Client: A surface that mixes carboxylates with greasy rings poses a chemical problem: a binder has to cover the rings without stripping water from charges it cannot pair. My target, a DUF6924 domain-containing protein from Streptomyces carminius, has both.

The target sequence is MVVRTDFSSEKRWNLLQQVLEPDERHSFTSYVEFVDDPAYRDVAPERFLELVSADGPGAGFLFVADRIALLDDEFPLVVLGLSRYKERGTTFRTCAFEVDAVSGNLSVCHMGFDEFAEAVDPDGVFRGF

My starting minibinder, 77 residues long, is SRKEAAEAGALLLIETYVGKAIRKGETFDEEVFERLLKAVKERVKELGIEVDEEYIRKSLPEVWEFVKERKERHAAQ

Backbone model:
């Protein structure tokens, strides 16, 4: 899921959704759901640890579209670990271009959250391997 | 099947290696192909993904074109 927490620009939010549209020509393309609920305005990413049950089912991670993510040309989304294990509550950022790879590899469990977090650029943004 | 899962994992790995090269402005020539193939093969082995090298060789140019087309589409918006 990609959860919106900045509501300052509908134009930037709509553009992010276009950037993240799946390409159905490839079976490995990831699909993300968008959450556009004003109740999450300015909610810090760690608050979602409390809002998502530790016992509930889930993808084990969450994308957050905050102000930084929506105003930057690369859309550097927050990736939050939701698992009840070591990655819970940890974060890194990923540019929107790589969301398909991050979401897909985490979902099929071929790569751990820490492998992406350790591969970020010096500015904390994952831009590929 | 286990084969299909390994192939899907390899495609997702190829995507992130190809994506970085494309974002750096590299052109898909023999040197880039061999460099990326070597990197993907090494990573697949590290992760224990059991996929044939021939599958990686065949898939690499296909994923390159897919990711390049995605980048061009995004730039036009």
């Amino acid at each position: 899921m990609v959860v919106r927490t900045d509501f300052s620009s509908e134009k930037r939010w709509n553009l992010l959704q276009q950037v993240l549209e799946p390409d159905e020509r490839h079976s490995f393309t990831s699909y993300v759901e968008f959450v556009d609920d004003p109740a999450y305005r300015d909610v810090a990413p760690e608050r979602f640890l409390e809002l998502v049950s530790a016992d509930g089912p889930g993808a084990g991670f969450l994308f957050v579209a905050d102000r930084i993510a929506l105003l930057d040309d690369e859309f550097p989304l927050v990736v939050l670990g939701l698992s009840r294990y070591k990655e819970r509550g940890t974060t890194f950022r990923t540019c929107a271009f790589e969301v398909d790879a991050v979401s897909g590899n985490l979902s099929v469990c071929h790569m751990g959250f820490d492998e992406f977090a350790e591969a970020v650029d010096p500015d904390g943004v994952f831009r590929g391997f | 099947s286990r084969k299909e899962a390994a192939e899907a994992g390899a495609l997702l790995l190829i995507e992130t290696y190809v994506g970085k090269a494309i974002r750096k402005g590299e052109t898909f020539d023999e040197e880039v192909f061999e460099r990326l193939l070597k990197a993907v093969k090494e990573r697949v082995k590290e992760l224990g993904i059991e996929v044939d090298e021939e599958y990686i060789r065949k898939s690499l140019p296909e994923v390159w074109e897919f990711v390049k087309e995605r980048k061009e589409r995004h730039a036009a918006q």

Consultant: All structures and effects here are computed, not measured. We compare each mutant with the template, meaning the best design so far. Mutations always refer to the binder.

Client: Take R43E/I49L, in the second helix and the loop after it. Is this mutant expected to bind less well than the start?

Consultant: The start has no reliable docked position, so neither old residue has known contacts. Yes, weaker binding is predicted. The mutant finds no clear position either, so contacts cannot explain it.

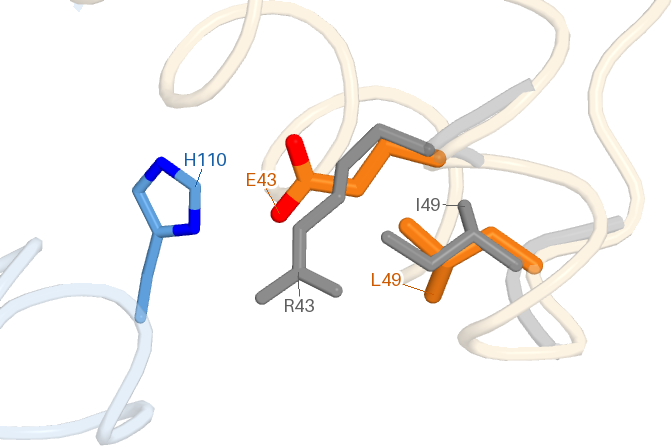
R43E/I49L near target His110, with old side chains gray, new ones orange and target residues blue. In every panel, a dashed line is a polar contact in that particular model; the description keeps to bonds found in a majority of the models.

Client: What would you expect from L12D/R73V, in the first and third helices?

Consultant: Again the old contacts are unknown. Expect a drop in predicted binding. A charge is gained and another removed, but without a settled complex I cannot say which matters.

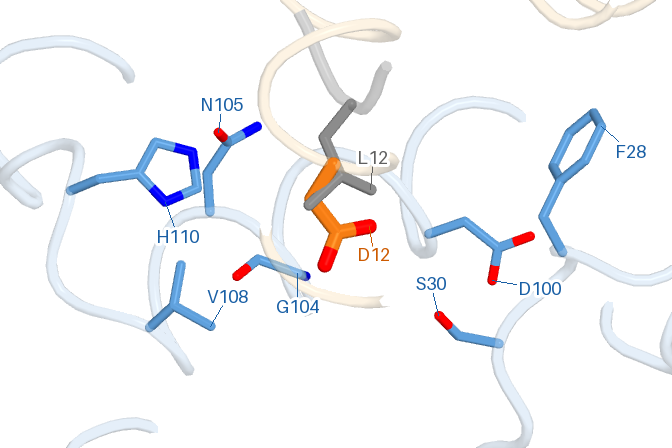
L12D with target Phe28, Gly104, Asn105 and Val108.

Client: Would I regret ordering R43Q/R70T, which neutralizes arginines in the second and third helices?

Consultant: Probably; predicted binding gets worse. Placement is uncertain both before and after.

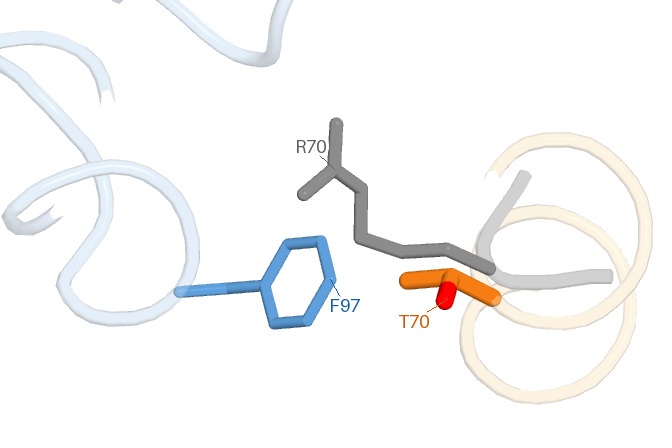
R70T beside target Phe97.

Client: Describe how R43Y/E69V, in those same helices, compares with the template.

Consultant: It is modelled to bind more weakly. Trading two charges for more hydrophobic groups leaves the docking unresolved.

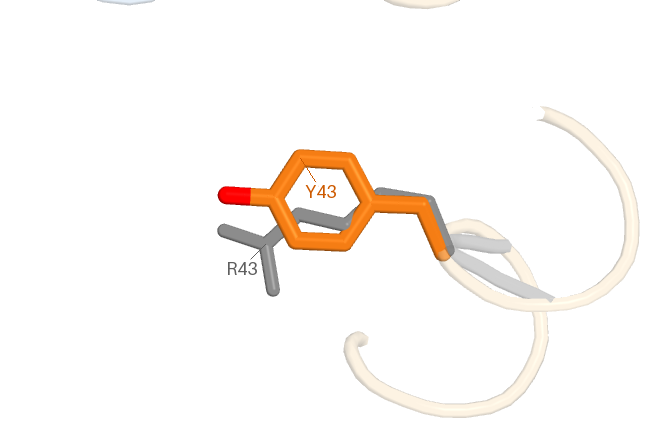
R43Y, with no target residue near enough to draw.

Client: Is binding better after T16N/F66R, in the first and third helices, or not?

Consultant: Not; it is predicted to be worse, again with no dependable structure to explain why. The start remains the template.

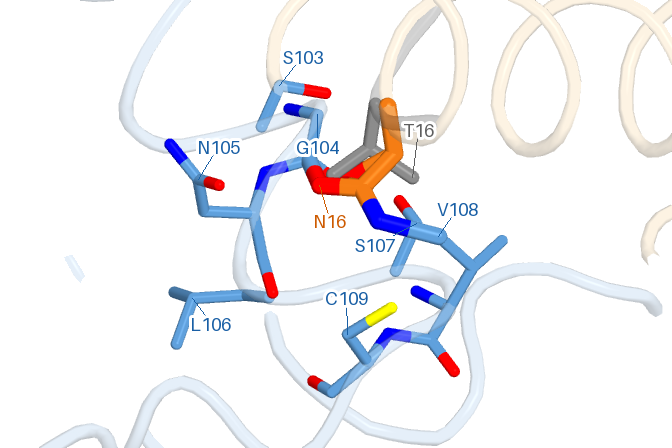
T16N beside target Ser103 through Cys109.

Client: Does F66V/H74F, both in the third helix, make the binder stickier?

Consultant: Neither old residue has defined partners. Yes, it is predicted to be stickier, and a credible complex appears. Val66 rests against target His26 and Phe28, and Phe74 against target Val19, Ala96 and Phe97. Phenylalanine plausibly suits that nonpolar patch better than histidine, though neither mutation is isolated. This becomes the template.

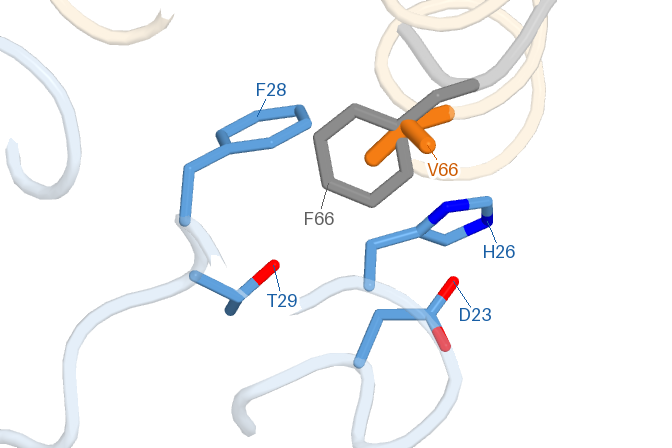
F66V with target Asp23, His26, Phe28 and Thr29.

Client: Next is L12Q/V66L. Leu12 touches target Gly104 and Val108, with a backbone hydrogen bond to Asn105, and Val66 sits as you describe. Is this mutant expected to bind less well than the template?

Consultant: Yes, much weaker binding is predicted, and the docking becomes uncertain. A polar amide may be a poor substitute for leucine against target Val108, but Leu66 could also contribute.

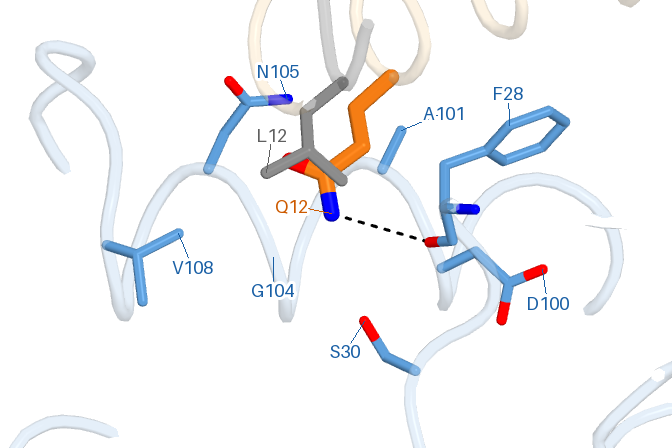
L12Q with target Phe28, Gly104, Asn105 and Val108.

Client: In the first helix, Glu15 lies against target Phe28, Ala101 and the like-charged Asp100. Terminal Gln77 touches target Leu15 and Val19. What would you expect from E15D/Q77N?

Consultant: Expect a large drop in predicted binding, with no trustworthy complex. Each side chain keeps its functional group but loses a methylene, so reach and packing may matter at one or both positions.

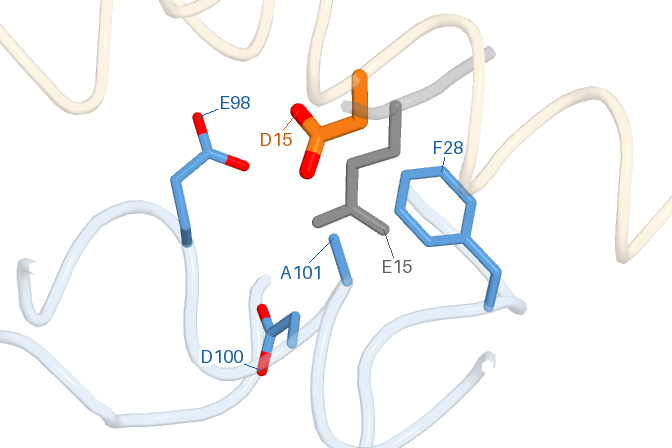
E15D with target Phe28, Glu98, Asp100 and Ala101.

Client: Tyr17 leans on target Phe129, and Arg73 grazes target Glu21 and Asp23. Would I regret ordering Y17F/R73K?

Consultant: Not really; predicted binding is about unchanged. Phe17 keeps the ring contact, suggesting the hydroxyl is dispensable. Lys73 hydrogen-bonds to the target backbone at Gln18 and Glu21, without net gain. The template stays.

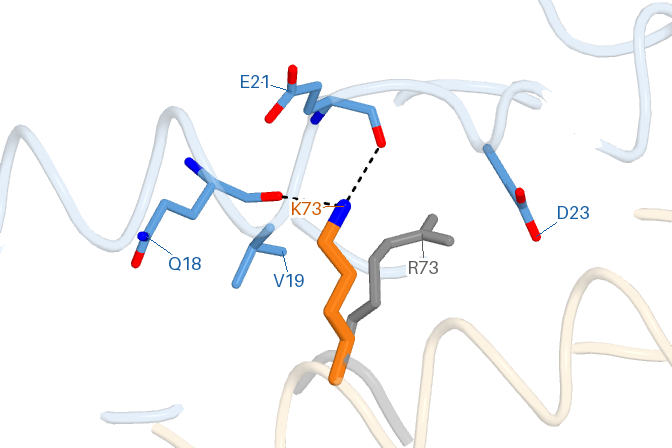
R73K with target Gln18, Val19, Glu21 and Asp23.

Client: Arg23, in the first helix, forms a salt bridge with target Glu74, touches Phe97 and Arg127, and hydrogen-bonds to the latter's backbone despite their shared charge. Binder Arg43 pairs with target Glu115. Describe how R23N/R43L compares.

Consultant: It is modelled to bind far more weakly, with no clear placement. Removing two cations that each meet a carboxylate is the likely cost.

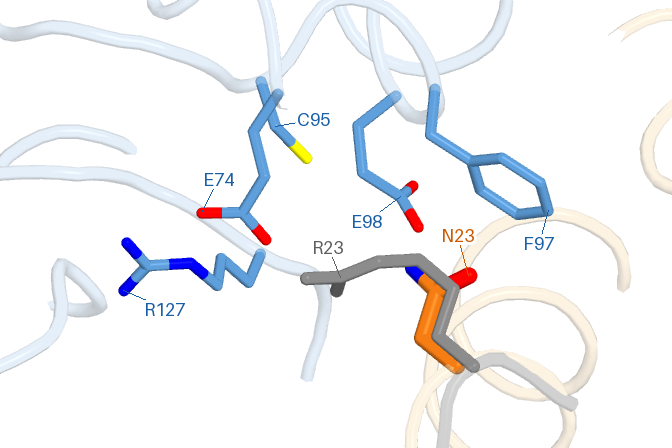
R23N with target Glu74, Phe97, Glu98 and Arg127.

Client: Also in the first helix, Gly9 just brushes target Asn105 and His110, while Lys20 lies along target Gly128 and Phe129. Is binding better after G9A/K20R, or not?

Consultant: Better, yes, and by a large predicted margin. Ala9 nestles against target His110. Arg20 forms a salt bridge with target Asp121, touches Arg127 and hydrogen-bonds to the Gly128 backbone. Its broad guanidinium can serve several partners at once, and alanine favors a helix more than glycine does, so either may help. This is the new template.

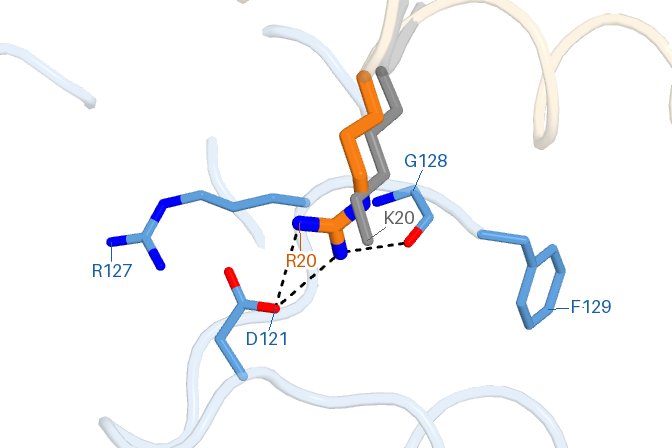
K20R with target Asp121, Arg127, Gly128 and Phe129.

Client: Here Arg23 keeps its earlier partners, and Arg73 pairs with target Asp23. Does R23N/R73I make the binder stickier?

Consultant: No, it is predicted to be much less sticky. Asn23 retains only target Phe97, and Ile73 touches target Val19. Both salt bridges vanish, as does Ala9's contact with target His110. Both R23N mutants fare badly, which points to Arg23, although each also removes another arginine.

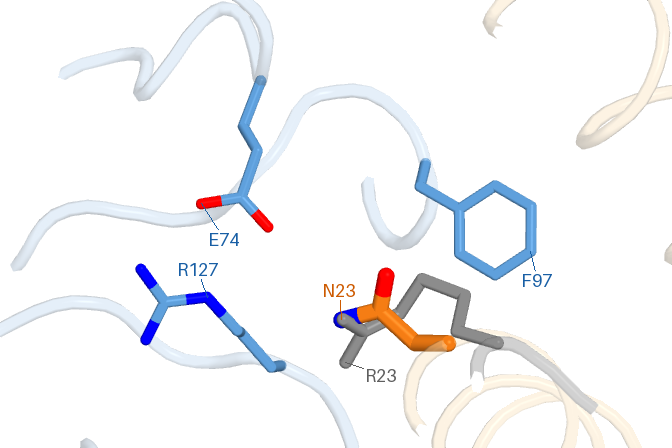
R23N with target Glu74, Phe97 and Arg127.

Client: Ile22, in the first helix, has no lasting target contact, and Lys71, in the third, rests on target Phe97. Is I22K/K71R expected to bind less well than the template?

Consultant: Yes, much weaker binding is predicted. The local contacts don't explain it: Lys22 still has no steady partner and Arg71 still meets target Phe97. Elsewhere the first helix trades contacts, with Leu12 losing target Asn105 and Val108. Perhaps Ile22 supports the binder's own fold.

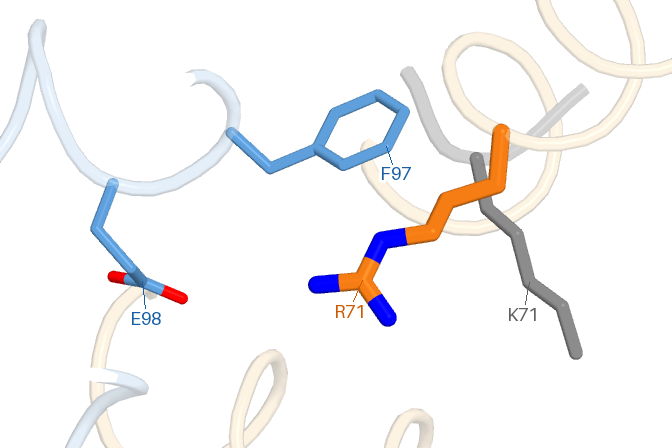
K71R with target Phe97 and Glu98.

Client: Glu15 still sits by target Phe28, Asp100 and Ala101, and Tyr17 on target Phe129. What would you expect from E15R/Y17W?

Consultant: Expect little change in predicted binding. Arg15 keeps target Phe28, forms salt bridges with Glu98 and Asp100, and hydrogen-bonds to the Phe97 backbone. Trp17 adds target Met111. However, Ala9 loses target His110, and Leu12 loses target Val108 and its backbone bond to Asn105, which may cancel the gains. The template stays.

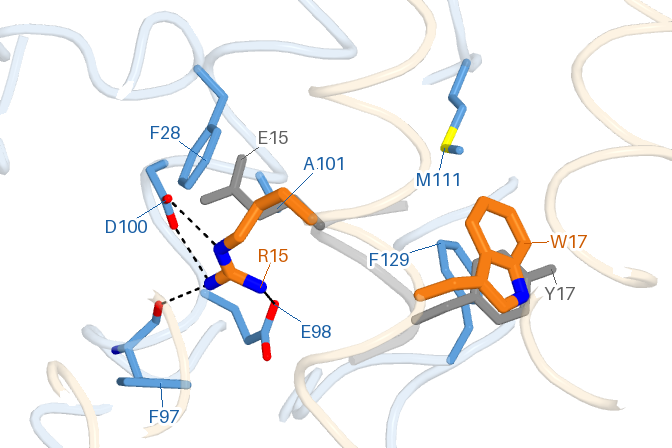
E15R/Y17W with target Phe28, Glu98, Asp100, Met111 and Phe129.

Client: Val66 touches target His26 and Phe28. Nearby, Glu69 pairs with target Arg25 but sits close to the like-charged Asp23. Would I regret ordering V66F/E69A?

Consultant: No, it improves predicted binding. Phe66 spreads across the target loop from Arg25 through Phe28, while Ala69 only skims Arg25 and His26. Wider packing and relief of repulsion may together outweigh the lost salt bridge. This becomes the template. Since the original phenylalanine is back, the earlier gain more likely comes from H74F.

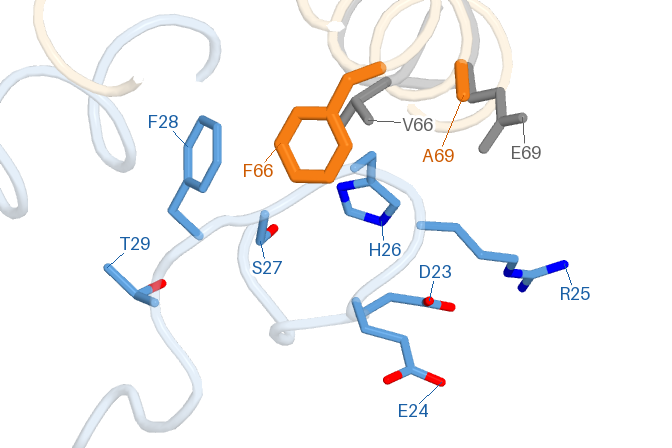
V66F/E69A beside the target loop from Asp23 through Thr29.

Client: Arg20 engages target Asp121, Arg127 and Gly128, and Arg43 pairs with target Glu115. Describe how R20L/R43D compares.

Consultant: It is modelled to bind far more weakly, and no convincing complex remains. Leucine can supply neither the salt bridge nor the side-chain hydrogen bond, and Asp43 would probably repel target Glu115.

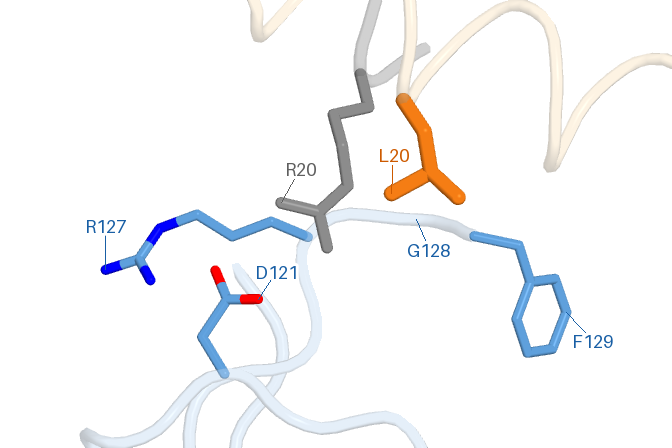
R20L with target Asp121, Arg127, Gly128 and Phe129.

Client: Which design comes out best overall?

Consultant: The one carrying G9A/K20R/E69A/H74F, with position 66 restored to phenylalanine. It is predicted to bind far better than the start, through a confidently modelled interface.

Its sequence is SRKEAAEAAALLLIETYVGRAIRKGETFDEEVFERLLKAVKERVKELGIEVDEEYIRKSLPEVWEFVKARKERFAAQ

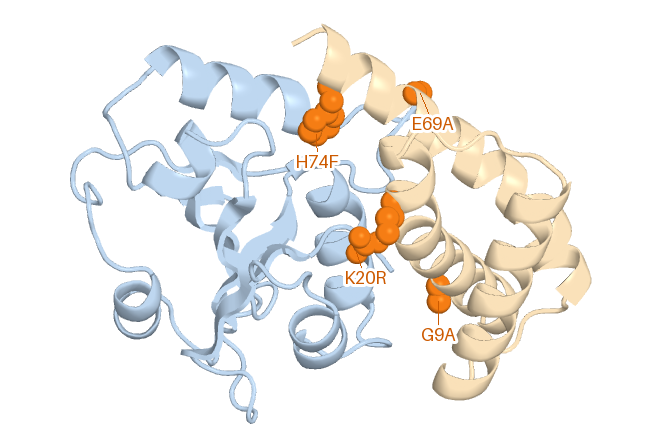
The whole final complex, target pale blue and binder pale orange, with side chains that differ from the start as orange spheres.

Client: So what does this target want from a binder?

Consultant: The predictions favor nonpolar packing flanked by long cations, though paired mutations make individual credit an inference. In the binder's third helix, they favor phenylalanine at 74 against target Val19, Ala96 and Phe97, and at 66 along the His26 loop, with a small neutral residue at 69. In the first helix, they favor alanine at 9, leucine at 12 against target Phe28 and Val108, a long side chain of either charge at 15, and an aromatic ring at 17 against target Phe129.

They also favor binder Arg20 facing target Asp121, Arg23 near target Glu98 and the Arg127 backbone, and Arg43 facing target Glu115. Binder Arg70 pairs with target Asp100, and arginine or lysine suits position 73 near target Asp23.

The things to avoid are replacing those cations with neutral or acidic residues, making position 12 polar, shortening 15 and 77 together, and assuming that a residue without target contacts, such as Ile22, is free to change.